Sequence changes in a nanobody against a Listeria winged helix protein

The target was the ArnR1-like winged helix-turn-helix domain-containing protein from Listeria fleischmannii.

Target sequence: MNETNKQCAYQLLMYLDKGSKITISNSKIPRVLNLYPYEAIKSILTTFVHYKFVLESFSTNEASTYYLTKRGNQLINKLNR

Starting nanobody, numbered sequentially along the chain: QVQLVQSGGGLVQAGGSLRLSCAASVRLSDITVMGWYRQAPGKQRELVADIYDDGGTRYADSGKGRFTISRDNAKNTVYLQMNRLKPEDTAVYYCHALGVRYSFELAWGQGTQVTVSS

The predicted pose of the binder on its target:
Amino acid sequence: MNETNKQCAYQLLMYLDKGSKITISNSKIPRVLNLYPYEAIKSILTTFVHYKFVLESFSTNEASTYYLTKRGNQLINKLNR
Amino acid sequence: QVQLVQSGGGLVQAGGSLRLSCAASVRLSDITVMGWYRQAPGKQRELVADIYDDGGTRYADSGKGRFTISRDNAKNTVYLQMNRLKPEDTAVYYCHALGVRYSFELAWGQGTQVTVSS
């Protein structure tokens, strides 16, 4: 993951820490993340789902919603120290 | 990029045991999750077991109760003890690692063949 993708992942985690969830589609990216390509954000979220840092509890062909888990919160706490 | 070097594996008869090892090029405390996937011919790669930096573990149902994942921080190595092996466990086993500090890229080992004969 390059430096930009590392910053994207960090900003994504901070967004999830604040609101506990994110809803995202190719056409609707939260403002704090809109500097990053949708594909990069989606790739990070897919990895987070697989490792149980977030849950995908609602999905359509246009948008997906991801919720922060307890394990994801523990990850965020370690990054913030 | 984290490099993962696998060892162990091979041919064993059903009911036997094998221990897989995966050594990381960095300290294990710098890795968020480490463990194994496997891929049998004609099937998708699937999780076998992994261990988080907090000690939490996940086991796939197929190996639950027979497989144990563990860490040796001094050797930067994670182990998968596989007991009571079945022919259905025959696959290439791949070590993986995620989350070296702020990097969420997956790192993969080279793969090791496990063959369980009846």
């Amino acid at each position: 993951m390059n430096e930009t993708n590392k910053q994207c992942a960090y900003q994504l985690l901070m967004y999830l820490d604040k609101g506990s969830k994110i809803t995202i589609s190719n056409s609707k990216i939260p403002r704090v993340l809109n500097l990053y390509p949708y594909e990069a954000i989606k790739s990070i979220l897919t990895t987070f789902v697989h490792y149980k840092f977030v849950l995908e509890s609602f999905s359509t062909n246009e948008a997906s919603t991801y919720y922060l888990t307890k394990r994801g919160n523990q990850l965020i706490n370690k990054l913030n120290r | 990029q984290v490099q993962l070097v696998q060892s162990g594996g091979g041919l064993v008869q059903a009911g036997g045991s094998l221990r897989l090892s995966c050594a990381a090029s960095v300290r294990l405390s710098d890795i968020t999750v480490m463990g194994w996937y496997r891929q049998a011919p004609g099937k998708q790669r699937e999780l076998v077991a992994d261990i988080y930096d907090d000690g939490g573990t996940r086991y796939a149902d197929s190996g639950k109760g027979r497989f144990t994942i563990s860490r040796d921080n001094a050797k930067n190595t994670v182990y998968l003890q596989m007991n009571r092996l079945k022919p259905e466990d025959t696959a290439v086993y791949y070590c993986h690692a995620l989350g070296v500090r702020y990097s969420f890229e997956l790192a993969w080992g080279q793969g090791t063949q496990v063959t369980v004969s009846s």

None of these binders was made or tested, so all structures and binding effects are computed predictions.

The first mutant was D50→L in the binder's CDR2, where the aspartate only grazed target Y51. The change was predicted to be unfavorable for binding, and the starting design stayed the running best. The mutant could not be placed reliably on the target, and so slight a contact does not explain why.

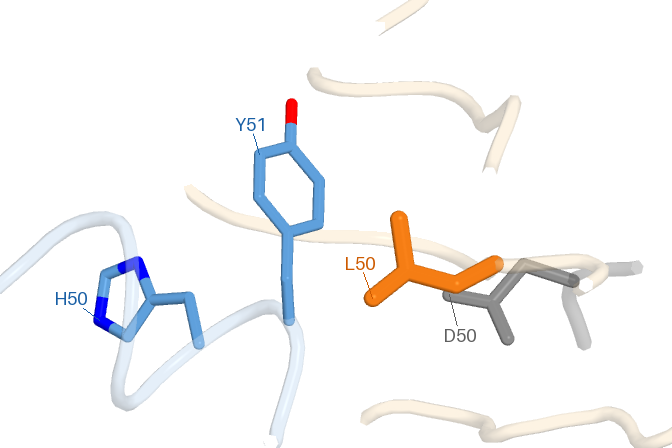
D50→L near target H50 and Y51, with the old side chain gray, the new one orange and target residues blue. These views use one predicted model apiece and draw its polar contacts as dashes; a bond that most other predictions lack is treated as absent in the text.

Y52→D replaced a CDR2 tyrosine that hydrogen-bonded to the backbone of target Y51 and lay against target F53 and R71. Predicted affinity was lost as a result. No dependable pose emerged. Aspartate might seem a good partner for R71, but it probably lacked the ring's reach and packing surface.

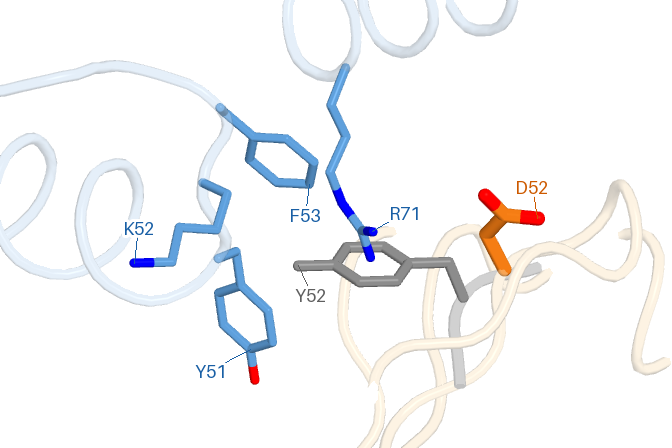
Y52→D beside target Y51, K52, F53 and R71.

F104→Y added a hydroxyl to a CDR3 ring nestled against target A9, L13 and L75. According to the structural model, this decreased binding. The new pose was uncertain, but these nonpolar helix residues would likely offer a buried hydroxyl little in return for the water it gave up.

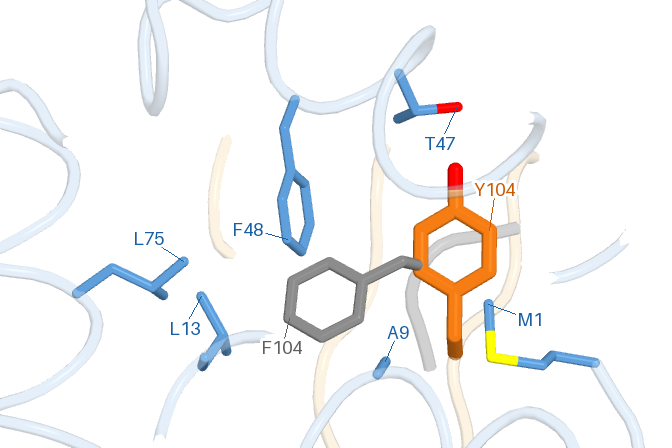
F104→Y laid onto the earlier pose, among target A9, L13, F48 and L75.

Y52→D/R58→Y altered two CDR2 residues that hydrogen-bonded to the target backbone, at Y51 and H50 respectively. The pair was computed to be unfavorable. It gave no trustworthy pose, and since Y52→D had already hurt alone, the effect of R58→Y remained unclear.

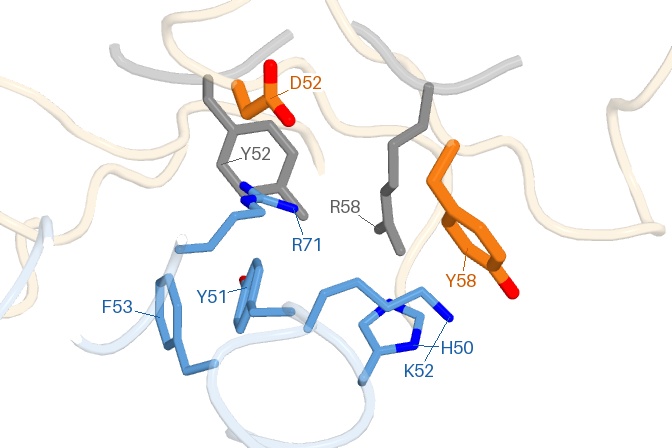
Y52→D/R58→Y with target H50, Y51, K52, F53 and R71.

Y102→G removed a CDR3 side chain that rested on target L79. Predicted affinity rose, and this became the running best. The glycine only skimmed target K78, L79 and R81. Elsewhere, binder T32 gained contact with target L75, while binder F104 reached target M1 and left L13. Losing the bulky ring, or gaining backbone freedom, may have let the loops settle differently.

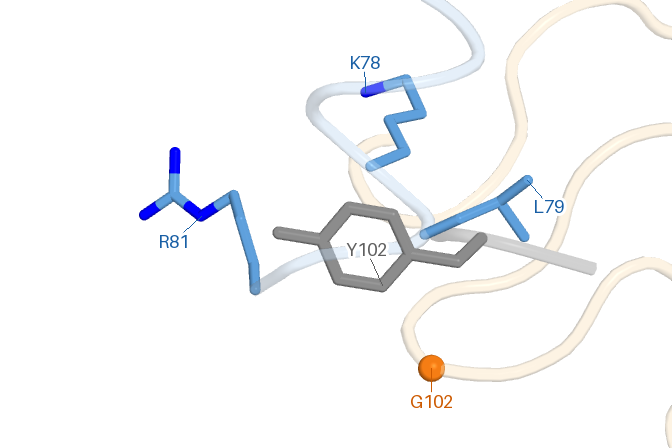
Y102→G near target K78, L79 and R81, with the old binder laid onto the new pose.

On that background, H96→R replaced a CDR3 histidine that both packed against and hydrogen-bonded to target Y51. In the model, binding decreased sharply. No reliable pose was found, so the longer, charged side chain may have been hard to accommodate in this particular design.

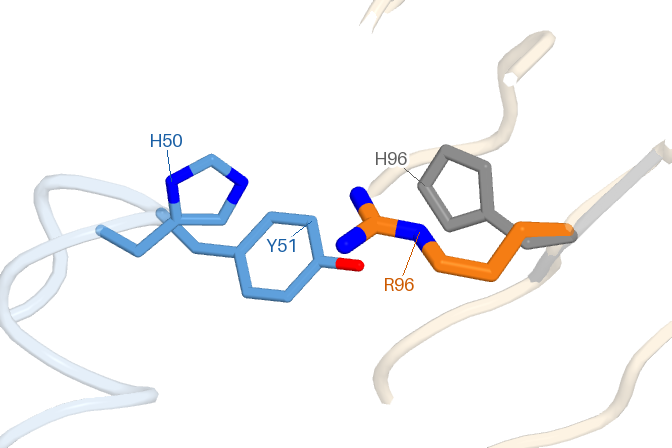
H96→R laid onto the earlier pose, beside target H50 and Y51.

D53→Y/D54→E changed two CDR2 aspartates that formed salt bridges with target K78 and R71, respectively. The prediction was strongly unfavorable. The binder's placement became uncertain. Tyrosine removed one charge and glutamate extended the other's reach, so either could have disrupted a bridge.

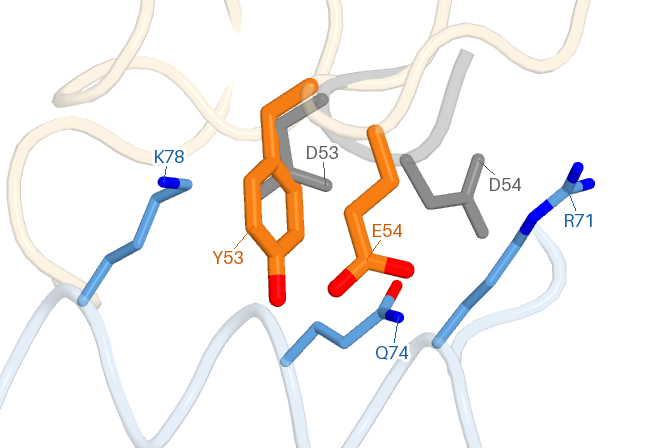
D53→Y/D54→E laid onto the earlier pose, facing target R71, Q74 and K78.

T32→S took a methyl group from a CDR1 residue touching target F53, L75 and K78. Predicted affinity was essentially neither gained nor lost, and the running best kept threonine. Serine held only the K78 contact, suggesting that threonine's other contacts contributed little here.

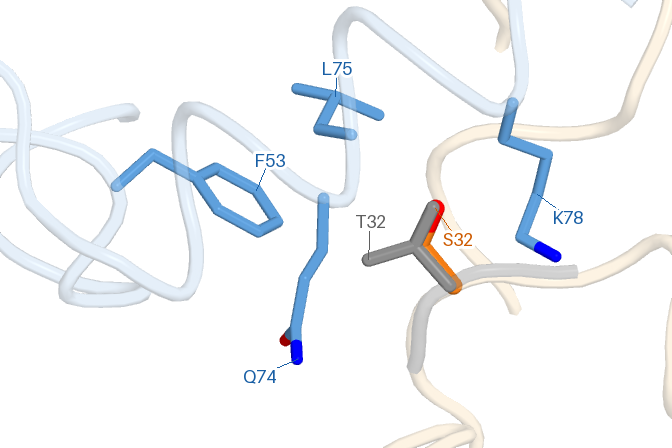
T32→S with target F53, Q74, L75 and K78.

T32→V/G56→V changed the same threonine along with a CDR2 glycine that brushed target R71. Modelled binding increased greatly, and both changes were carried forward. Binder V32 lay against target F53 and K78, V56 still only brushed R71, and binder framework residue Y37 gained packing against target H50. Valine may have suited the partly nonpolar surface facing position 32, or restrained CDR2 at position 56, but neither change can be credited alone.

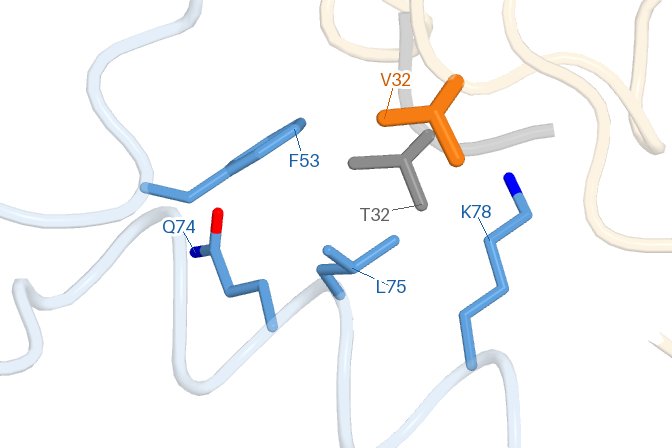
T32→V with target F53, Q74, L75 and K78.

H96→R was then tried on this new running best, where the histidine still packed against and hydrogen-bonded to target Y51. This time it was predicted to be favorable, and it was kept. Arginine preserved both interactions, binder V32 gained contact with target L75, and binder E105 formed a salt bridge with target K6. Only T32→V/G56→V separated the two attempts, so that pair perhaps stabilized an arrangement with room for arginine.

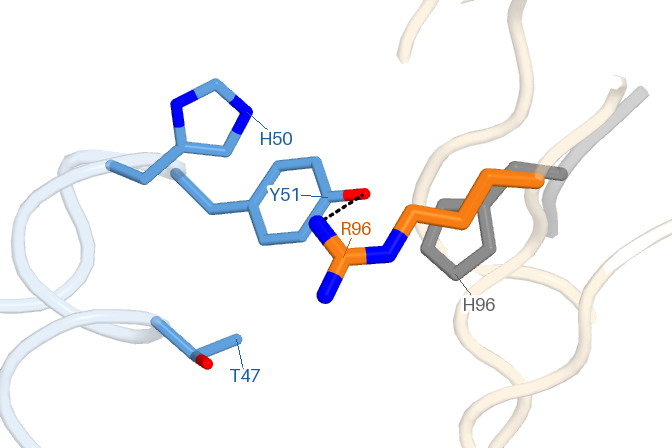
H96→R beside target T47, H50 and Y51.

D53→E lengthened the CDR2 acid that was paired with target K78. As a result, much of the predicted affinity was lost. There was no convincing pose. Because the charge was unchanged, side chain length probably mattered, either for the salt bridge or for the loop's shape.

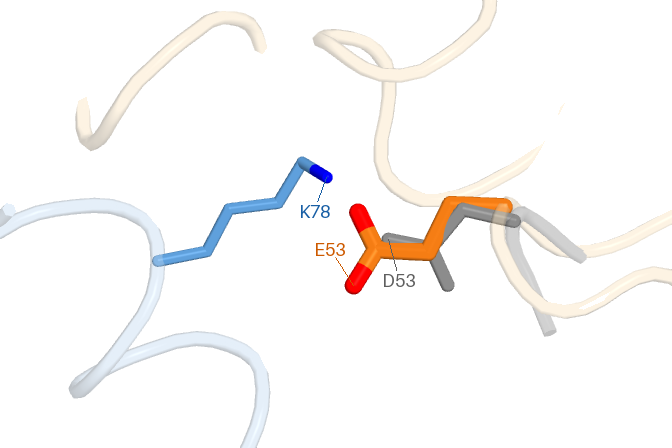
D53→E laid onto the earlier pose, opposite target K78.

V56→T swapped a methyl for a hydroxyl on the CDR2 residue that lightly touched target R71. According to the model, binding fell steeply. The mutant had no well-defined placement, and the marginal contact does not account for that. The result hinted that valine's nonpolar character mattered in this background, perhaps within the binder itself.

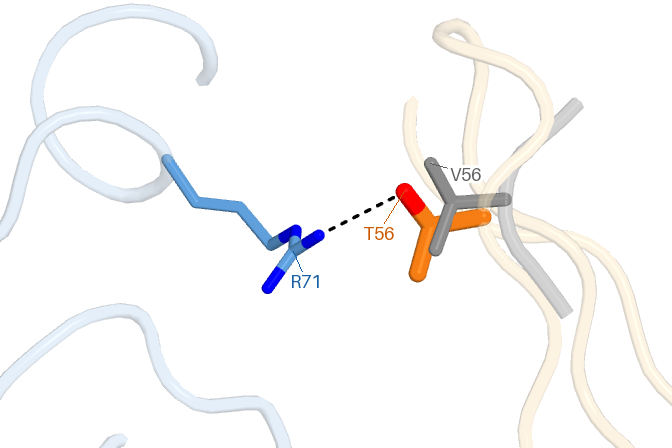
V56→T near target R71.

L106→V shortened a CDR3 residue just within reach of target M1, T47 and Y51. The computed effect on binding was strongly unfavorable. No pose could be trusted. Leucine's length may have been needed, though such light contacts hardly explain the size of the loss.

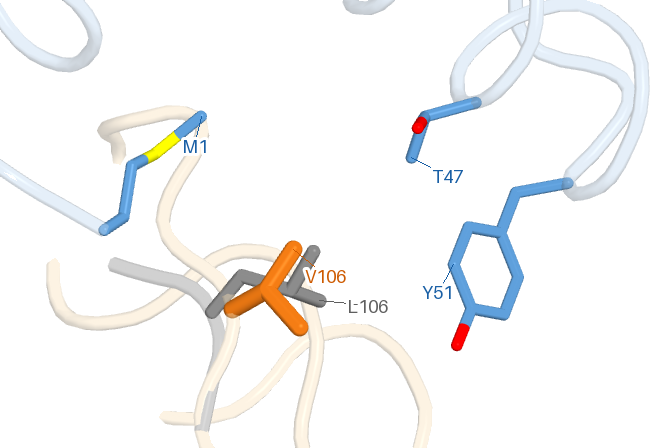
L106→V laid onto the earlier pose, near target M1, T47 and Y51.

L98→V made the same substitution at a CDR3 position pressed against target Y51 and F53. Predicted affinity was gained, making this the running best. Valine kept both aromatic contacts, and binder L106 now packed against target T47, although binder R96 lost its hydrogen bond to target Y51. The smaller side chain may have let CDR3 sit more snugly.

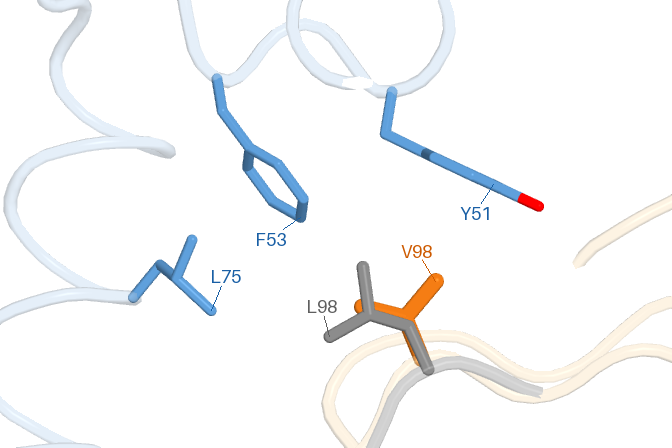
L98→V with target Y51, F53 and L75.

S103→L enlarged a CDR3 serine that made glancing contact with target K6 and L79. Modelled binding decreased greatly. Without a credible pose the cause was uncertain, but leucine may have crowded the target or disturbed the loop next to binder F104.

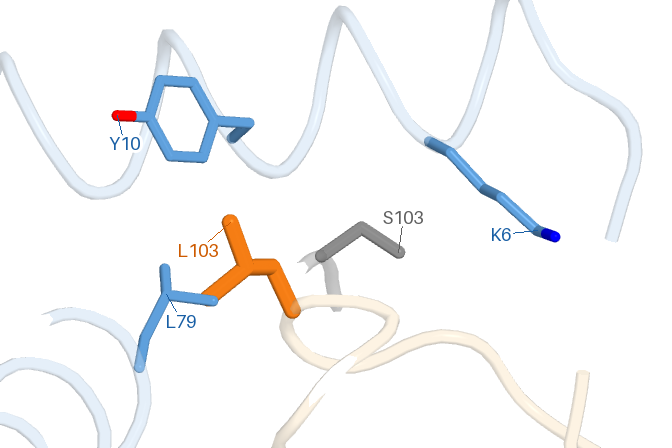
S103→L laid onto the earlier pose, near target K6, Y10 and L79.

L106→R put a charge in place of the CDR3 leucine that by then lay against target M1 and T47. This was predicted to be highly unfavorable. The model found no secure placement. Together with the valine result, this suggested that the site preferred both leucine's shape and its nonpolar character.

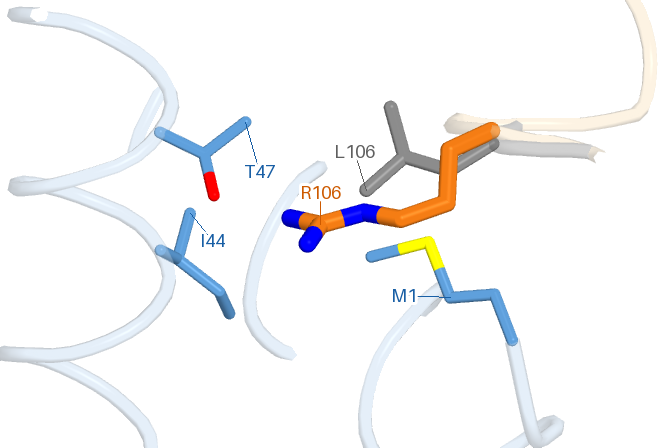
L106→R laid onto the earlier pose, near target M1, I44 and T47.

The best design overall carried T32→V/G56→V/H96→R/L98→V/Y102→G. It had a confidently modelled interface and was predicted to bind far better than the starting nanobody.

Final sequence: QVQLVQSGGGLVQAGGSLRLSCAASVRLSDIVVMGWYRQAPGKQRELVADIYDDGVTRYADSGKGRFTISRDNAKNTVYLQMNRLKPEDTAVYYCRAVGVRGSFELAWGQGTQVTVSS

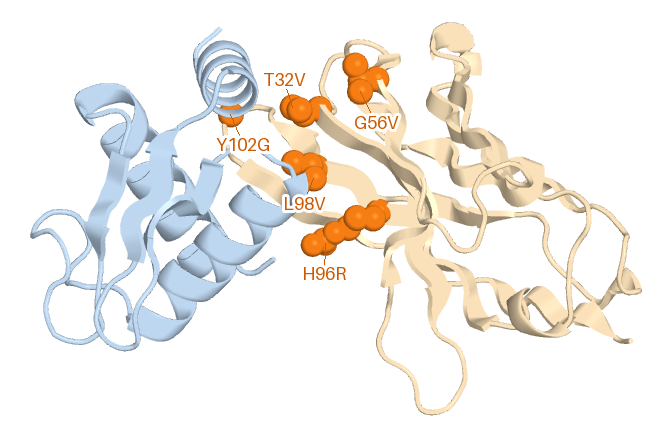
The final complex, with the target pale blue, the binder pale orange and side chains that differ from the start as orange spheres.

For this target, the predictions favored a nonpolar core with charge pairs around it. Compact valines at binder positions 32, 33 and 98 covered target Y51, F53 and L75, and binder V100 lay against target L75, K78 and L79. Binder F104 filled the patch formed by target M1, A9, L13, F48 and L75, with binder L106 alongside on target M1 and T47. Binder Y37, Y52 and R58 supplied hydrogen bonds to target H50 and Y51. Acids at binder positions 30, 53, 54 and 105 paired with target R81, K78, R71 and K6, respectively, with aspartate preferred over glutamate at 53.

The predictions also favored glycine over tyrosine at binder position 102, serine over leucine at 103, and valine over threonine at 56. Arginine at 96 was favored only once V32 and V56 were present. The modelled results argued against adding a hydroxyl to binder F104, shortening or charging L106, trading the Y52 ring for aspartate, or replacing D50 with leucine, and they showed that a light contact did not make a position safe to change.